User: The target is a Crp-like helix-turn-helix domain protein from Hyphomicrobiales.

Target sequence: MHIHERLARWLLMSHDRVDGDEIILTHDFIALMLGVRRPSITTGLHLLEGKKLVRSERGRITIRDRRGLEDFAGEAYGKPEEEYSQLFGPQN

Starting minibinder: NKEALKDLVKRLKELEKKKGGKVSKKEVKEALDKVGKKYPKAMKRLIRVSKKELKRQPAKYLIALLVQQLEYVLKYGEYPDWSQ

Folding the sequences together gives this model.
């Protein structure tokens, strides 16, 4: 289960859509989007915060080290078209 | 349900395209409600929680986040259980 990498990917994608470093979303909404329970999101955010990649406050997540967050997400974050082709090649 | 997701994405993209940055919360709520009526079992949790978040966010921002995630789900086949 790579939920923390998926969370990192989702935060990076969300960061791409805002004009600053703050993502204003509830943990319940993030959990909904990732298909997990809210405590899993809370735990994942604490992990990322402990690595100084983000700062998590009530209803606000601040991206502090974008490069580090990209490294943490690894293969989960990248160009969707290329990653899609590798995941869904001739095998369905 | 894959069809329910495609329907919602289509509706949200149409709002985004036609309204630019002027999409109202009422219009987004109407789109969510229409999909919820058409697919009441498949989309129950997604619609409920999205409507709750809509109260806290600009309509444009919520559309962007929903489209972003729903297109990812459709592309990679990672379907959360949004029925409850």
């Amino acid at each position: 289960m790579h939920i923390h990498e998926r969370l990192a990917r989702w935060l990076l994608m969300s960061h791409d859509r805002v004009d600053g470093d703050e993502i204003i979303l509830t943990h319940d909404f993030i959990a909904l989007m990732l298909g997990v329970r809210r405590p899993s999101i809370t735990t994942g955010l604490h992990l990322l915060e402990g690595k100084k990649l983000v700062r998590s406050e009530r209803g606000r997540i601040t991206i502090r080290d974008r490069r580090g967050l990209e490294d943490f997400a690894g293969e989960a974050y990248g160009k969707p078209e290329e990653e899609y082709s590798q995941l869904f090649g001739p095998q369905n | 349900n894959k069809e329910a997701l495609k329907d919602l994405v289509k509706r949200l993209k149409e709002l985004e395209k036609k309204k630019g940055g002027k999409v109202s919360k009422k219009e987004v709520k109407e789109a969510l409600d229409k999909v919820g009526k058409k697919y009441p079992k498949a989309m129950k949790r997604l619609i409920r929680v999205s409507k709750k978040e809509l109260k806290r966010q600009p309509a444009k921002y919520l559309i962007a986040l929903l489209v972003q995630q729903l297109e990812y789900v459709l592309k990679y086949g990672e379907y959360p259980d949004w029925s409850q």

Expert: All structures and effects described here come from computation, with outcomes judged by interface scores rather than by experiment.

User: What happens with phenylalanine in place of the binder's Tyr72 and alanine in place of its Pro80?

Expert: The score is essentially unchanged, so the starting design remains the current lead. In helix 4, Phe72 rests against the target's Arg9 as tyrosine does, suggesting that the hydroxyl is dispensable here. Ala80, in a loop, only grazes the target's Gly35, which proline contacts more fully.

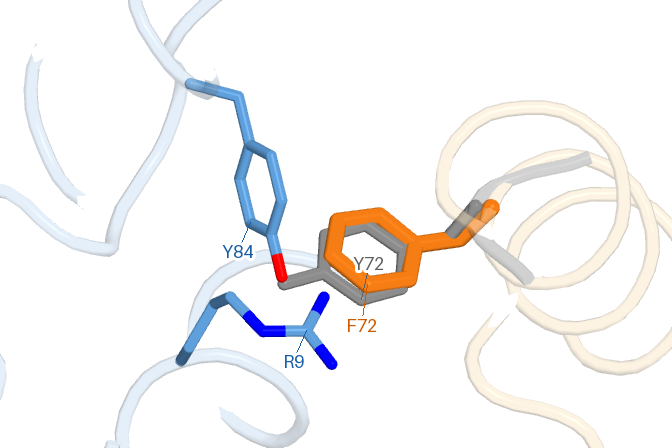
Phenylalanine (orange) in place of Tyr72 (gray), with the target's Arg9 and Tyr84 in blue. Here and below, any dashes link polar atoms that lie close in one sampled model; the text counts only contacts that most of the models share.

User: And glutamine in place of Tyr61, in helix 4?

Expert: It ties with the current lead and is not kept. Glutamine preserves the contact with the target's Val18, so that contact apparently needs no aromatic ring. Nearby, the binder's Leu65 loses touch with the target's Phe29.

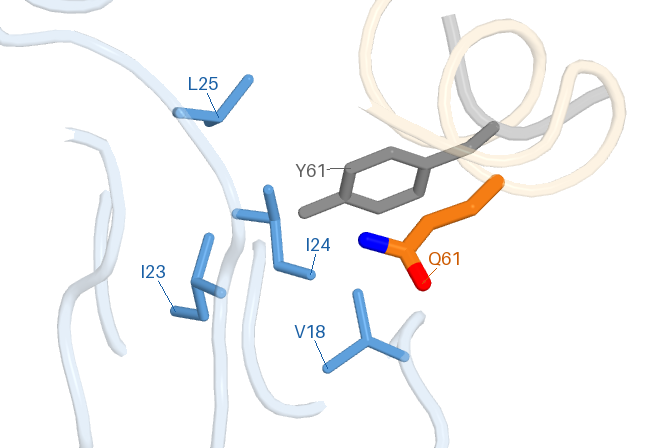
Glutamine in place of Tyr61, near the target's Val18, Ile23, Ile24 and Leu25.

User: What about phenylalanine in place of Lys75, further along that helix?

Expert: Predicted binding stays about level, and lysine stays. Phenylalanine settles against the target's Tyr84 and Phe88, which lysine hardly reaches. Aromatic rings are natural partners, but this added contact brings no evident benefit.

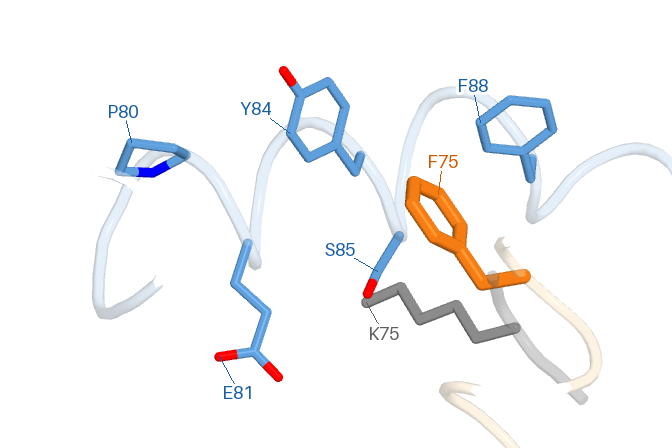
Phenylalanine in place of Lys75, with target residues including Tyr84 and Phe88.

User: How does the binder fare with isoleucine in place of Arg56 and methionine in place of Gln68?

Expert: The pair is superior by the score, and both substitutions enter the current lead. Ile56, in helix 3, keeps arginine's contact with the target's Thr26. Met68, in helix 4, gives up glutamine's hydrogen bond to the target's Arg17 but still lies against that residue and Met13, and now reaches Trp10. The binder's Tyr61 also gains a hydrogen bond to the target's Asp19. More nonpolar contact may help, though neither substitution can be credited alone.

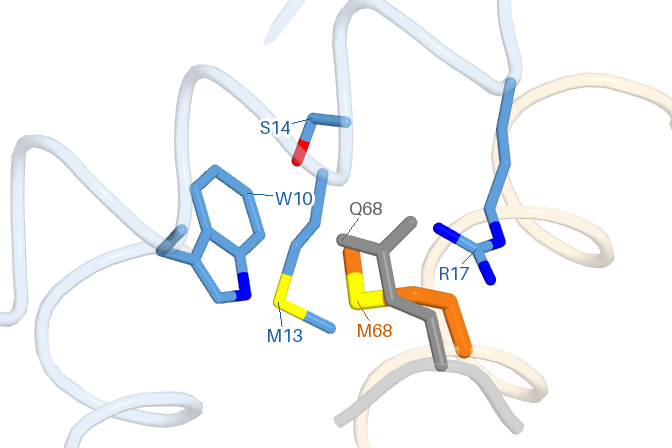
Methionine in place of Gln68, beside the target's Trp10, Met13, Ser14 and Arg17.

User: What comes of asparagine in place of Leu46 with phenylalanine in place of Met68?

Expert: This step is predicted to diminish binding severely, and it is discarded. In the current lead, Leu46 in helix 3 touches the target's Leu32, while Met68 meets the target's Trp10, Met13 and Arg17. The variant yields no reliable bound arrangement, so its contacts are unknown. A polar amide may suit the nonpolar patch poorly, or a rigid ring may crowd methionine's site.

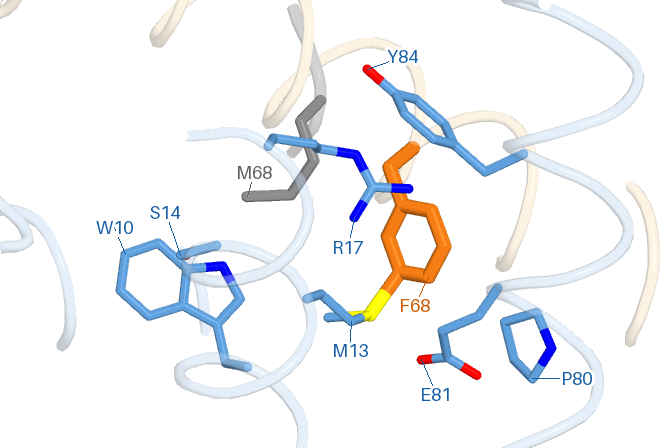
Phenylalanine in place of Met68, with target residues including Trp10, Met13 and Arg17.

User: Does histidine in place of Glu78 matter?

Expert: Hardly at all by the score, so it is left out. Neither side chain at this loop position makes a lasting target contact. Elsewhere, the binder's Lys60 gains a salt bridge to the target's Asp19, while Ile56 leaves the target's Thr26.

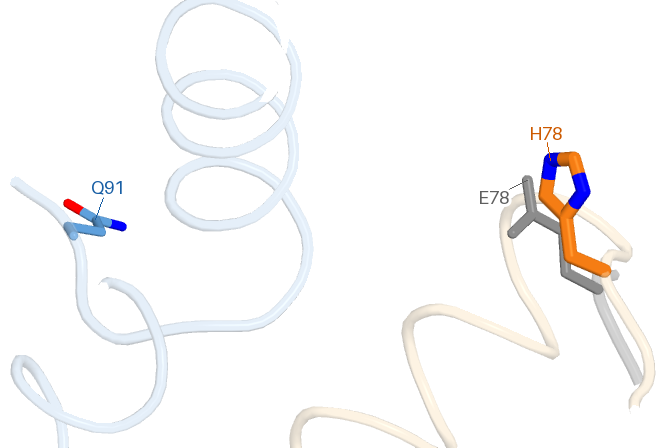
Histidine in place of Glu78, with the target's Gln91.

User: What does alanine in place of Met68 do?

Expert: The result is comparable to the current lead, which keeps methionine. Alanine still touches the target's Met13 and Arg17 but falls short of Trp10. The binder's Gln69 now leans on that tryptophan instead of hydrogen bonding to it. A long side chain seems optional at position 68.

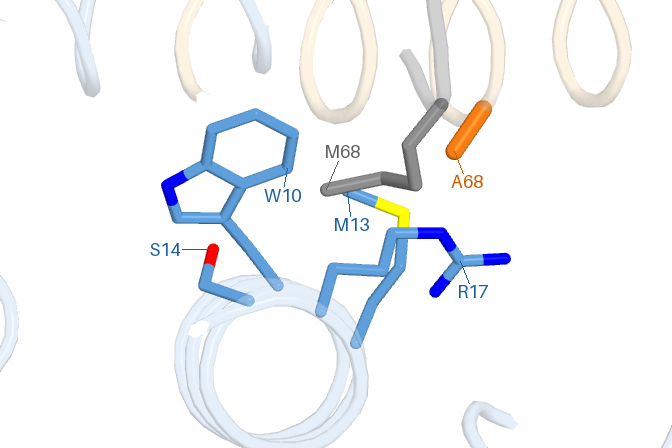
Alanine in place of Met68, near the target's Trp10, Met13, Ser14 and Arg17.

User: And arginine in place of Tyr61 together with histidine in place of Tyr72?

Expert: That combination is inferior by the score and is dropped. Arg61 keeps the contact with the target's Val18 and adds Ile24, trading a hydrogen bond to Asp19 for one to the backbone of Glu22. His72 only brushes the target's Arg9, which tyrosine lies against. That thinner contact could be responsible, but the two effects cannot be separated.

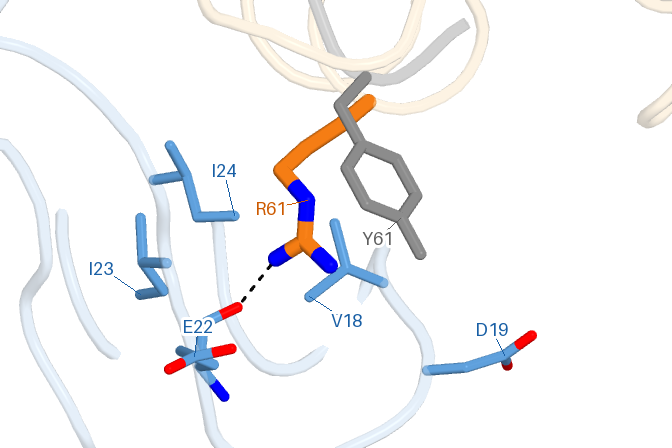
Arginine in place of Tyr61, with the target's Val18, Asp19, Glu22, Ile23 and Ile24.

User: What about leucine in place of Tyr72?

Expert: No appreciable change in binding is predicted, and tyrosine remains. Leucine leaves the target's Arg9 for Met13, a reasonable partner for an aliphatic side chain. The Arg9 contact therefore looks replaceable, at least when another takes its place.

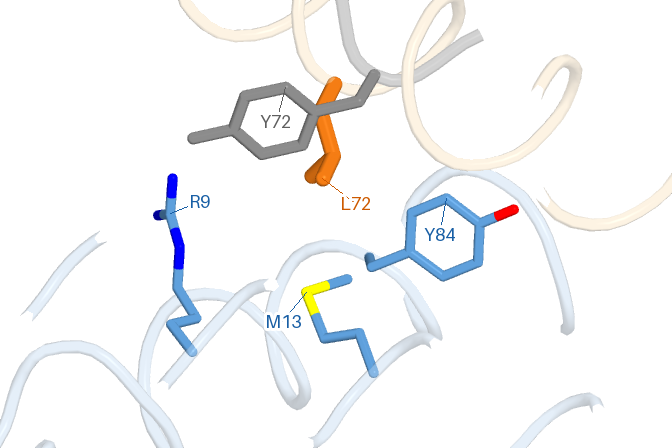
Leucine in place of Tyr72, near the target's Arg9, Met13 and Tyr84.

User: How about phenylalanine in place of Leu46?

Expert: The two designs score about evenly, so the current lead stands. The larger ring keeps the target's Leu32 and also reaches Met33, both suitable nonpolar partners. Losses elsewhere may offset this: the binder's Ile56 and Gln57 no longer rest on the target's Thr26 and Ile24, respectively.

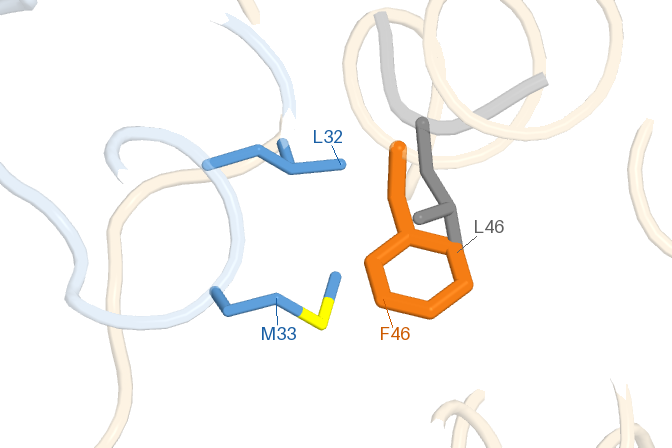
Phenylalanine in place of Leu46, beside the target's Leu32 and Met33.

User: What is the effect of serine in place of Tyr76, in helix 4?

Expert: It is neutral by the score and is not adopted. Tyrosine lies against the target's Tyr84, whereas the short serine finds no consistent partner. Other contacts rearrange, but as with position 75, touching Tyr84 appears to contribute little.

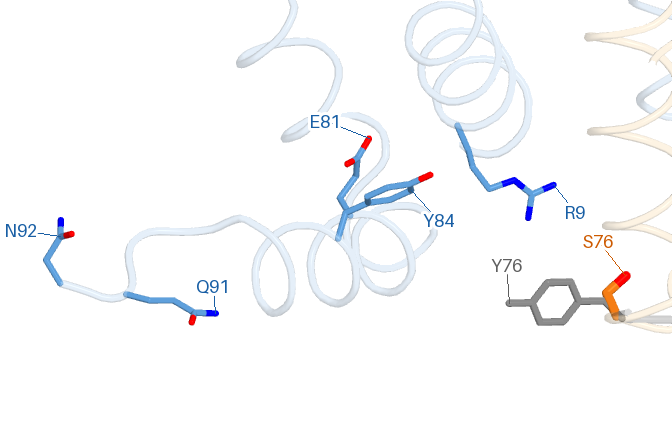
Serine in place of Tyr76, with target residues including Arg9, Glu81 and Tyr84.

User: And methionine in place of Gln57, in the loop between helices 3 and 4?

Expert: Methionine is predicted to boost binding and joins the current lead. Glutamine rests on the target's Ile24 and hydrogen bonds to its backbone, while methionine only skims Ile24 and Leu25. Those direct contacts do not explain the gain. Neighboring shifts may contribute: the binder's Ile56 moves from the target's Thr26 to Ile24, and its Tyr61 adds a hydrogen bond to the backbone of the target's Asp19.

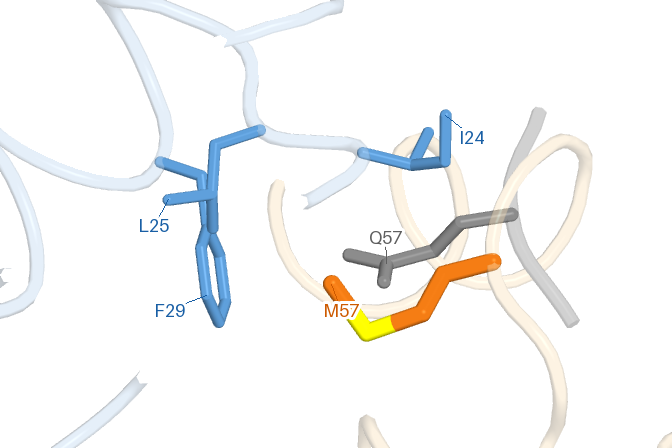
Methionine in place of Gln57, near the target's Ile24, Leu25 and Phe29.

User: On this background, what does phenylalanine in place of Leu46 do?

Expert: Again the score scarcely moves, and leucine is retained. The ring spans the target's Leu32 and Met33 as before, this time without the losses elsewhere. The site seems to accept extra nonpolar bulk without rewarding it.

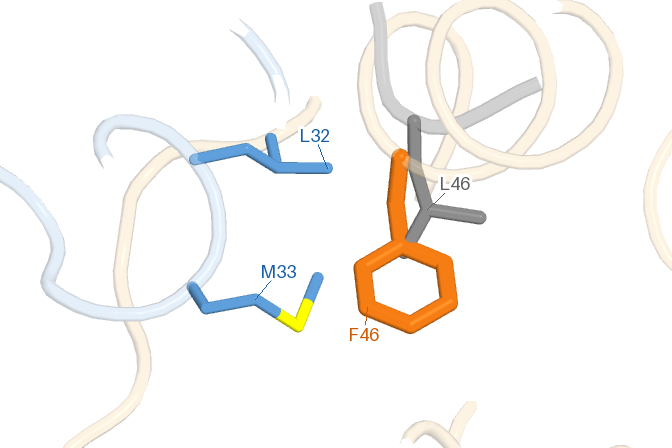
Phenylalanine in place of Leu46, with the target's Leu32 and Met33.

User: And glutamine in place of Tyr61 on the same background?

Expert: Here it is superior by the score, and it is carried forward. Glutamine keeps the target's Val18 but exchanges tyrosine's hydrogen bonds with Asp19 for one to the backbone of Ile24, on a target strand. The binder's Ile56 and Met57 now both lie against the target's Leu25, and Met57 also reaches Phe29. Since this substitution is neutral in the starting design, its benefit probably depends on the changed neighbors, with glutamine supplying the backbone bond that Gln57 once made.

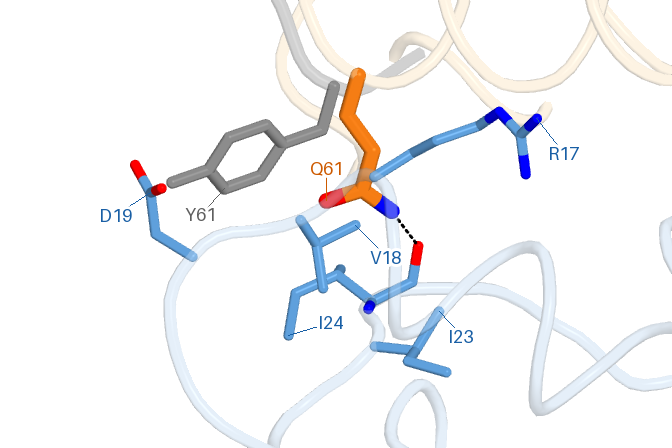
Glutamine in place of Tyr61, with the target's Arg17, Val18, Asp19, Ile23 and Ile24.

User: What happens with threonine in place of Met68?

Expert: Predicted binding is diminished, so methionine stays. Threonine touches the target's Met13 and hydrogen bonds to Arg17 but misses Trp10, and the binder's Ile56 loses the target's Ile24 and Leu25. Alanine also misses Trp10, without penalty in an earlier lead, so short reach is an incomplete explanation. Threonine's polar, beta-branched side chain may sit less comfortably in this helix.

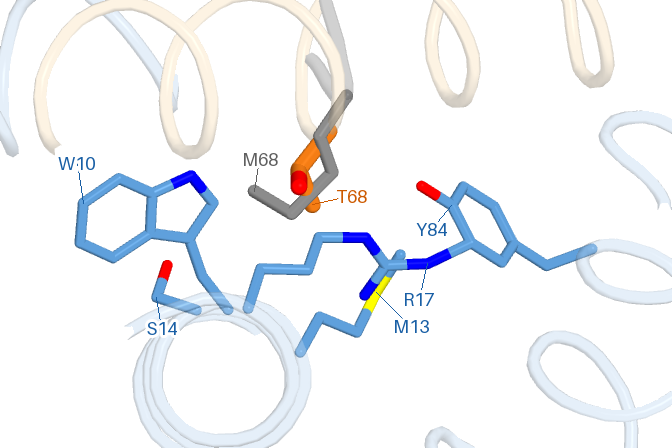
Threonine in place of Met68, with target residues including Trp10, Met13 and Arg17.

User: What about alanine in place of Leu66, also in helix 4?

Expert: By the score it is far inferior, and it is set aside. Leucine fits against the target's Phe29 and Met33, whereas alanine loses Phe29 and scarcely reaches Met33. The smaller side chain probably leaves a cavity in a hydrophobic part of the interface.

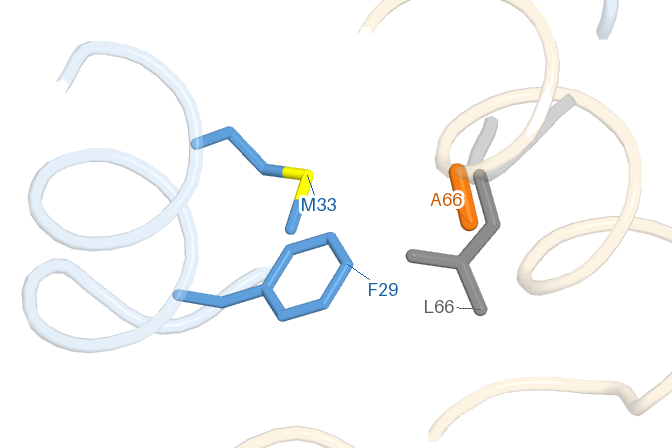
Alanine in place of Leu66, facing the target's Phe29 and Met33.

User: And methionine in place of Leu62, a turn earlier?

Expert: A boost in binding is predicted, and Met62 becomes part of the current lead. Both side chains contact the target's Phe29, though flexible methionine may fit the ring better. The binder's Gln61 gains contact with the target's Ile24, yet Leu66 loses its contacts with the target's Phe29 and Met33. The contacts thus give no clear explanation, and they hint that leucine at 66 also matters for supporting the binder's own fold.

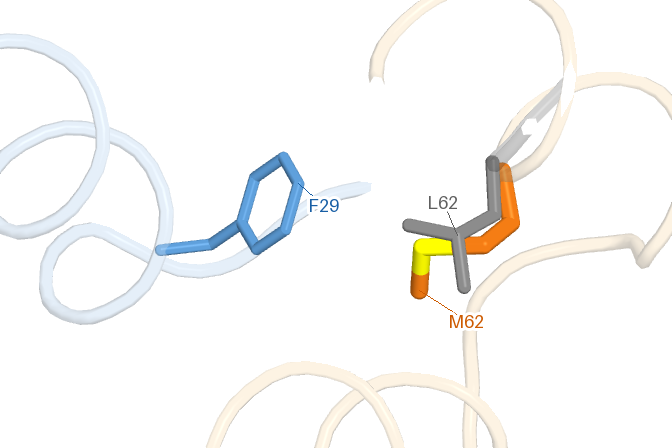
Methionine in place of Leu62, beside the target's Phe29.

User: What does asparagine in place of Val73 do?

Expert: It proves superior by the score and is kept. Neither residue at this helix 4 position consistently touches the target, so the effect is presumably indirect. The binder's Leu66 regains the target's Phe29 and Met33, which may outweigh losing Gln69's hydrogen bond to the backbone of that methionine and Tyr76's contact with the target's Pro80.

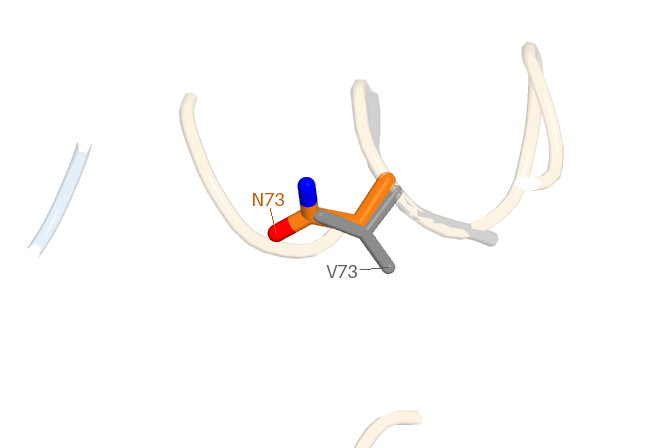
Asparagine in place of Val73, with no target residue near enough to be shown.

User: Which design is best overall?

Expert: The current lead, carrying Ile56, Met57, Gln61, Met62, Met68 and Asn73. It is far superior to the start by the score, and its interface is predicted with confidence.

Final sequence: NKEALKDLVKRLKELEKKKGGKVSKKEVKEALDKVGKKYPKAMKRLIRVSKKELKIMPAKQMIALLVMQLEYNLKYGEYPDWSQ

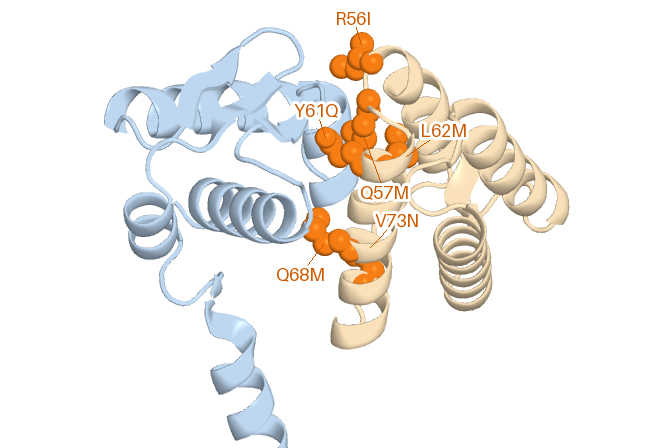
The whole final complex, with the target pale blue, the binder pale orange and side chains that differ from the start as orange spheres.

User: What does this target want from a binder?

Expert: The predictions favor nonpolar coverage of the target's Leu25, Phe29, Leu32 and Met33. The binder supplies it from positions 46, 49, 56, 57, 62, 65 and 66, with methionine favored at 57 and 62, leucine at 66, and either leucine or phenylalanine at 46. Facing the target's Trp10, Met13 and Arg17, binder position 68 accepts methionine or alanine.

Hydrogen bonds border this patch in the model. Gln61, favored once Ile56 and Met57 are present, engages the backbone of the target's Ile24. The binder's Glu53, Gln69 and Trp82 bond to the target's Thr26, Trp10 and Leu32 backbone, respectively, although none of these is varied. Asparagine is favored at 73, apparently indirectly, while the substitutions at 75, 76 and 78 make little difference.

The predictions argue against alanine at 66, threonine at 68, and the pairings of Asn46 with Phe68 and Arg61 with His72. They also favor judging each substitution alongside its neighbors, since an extra contact alone often brings no predicted gain in binding.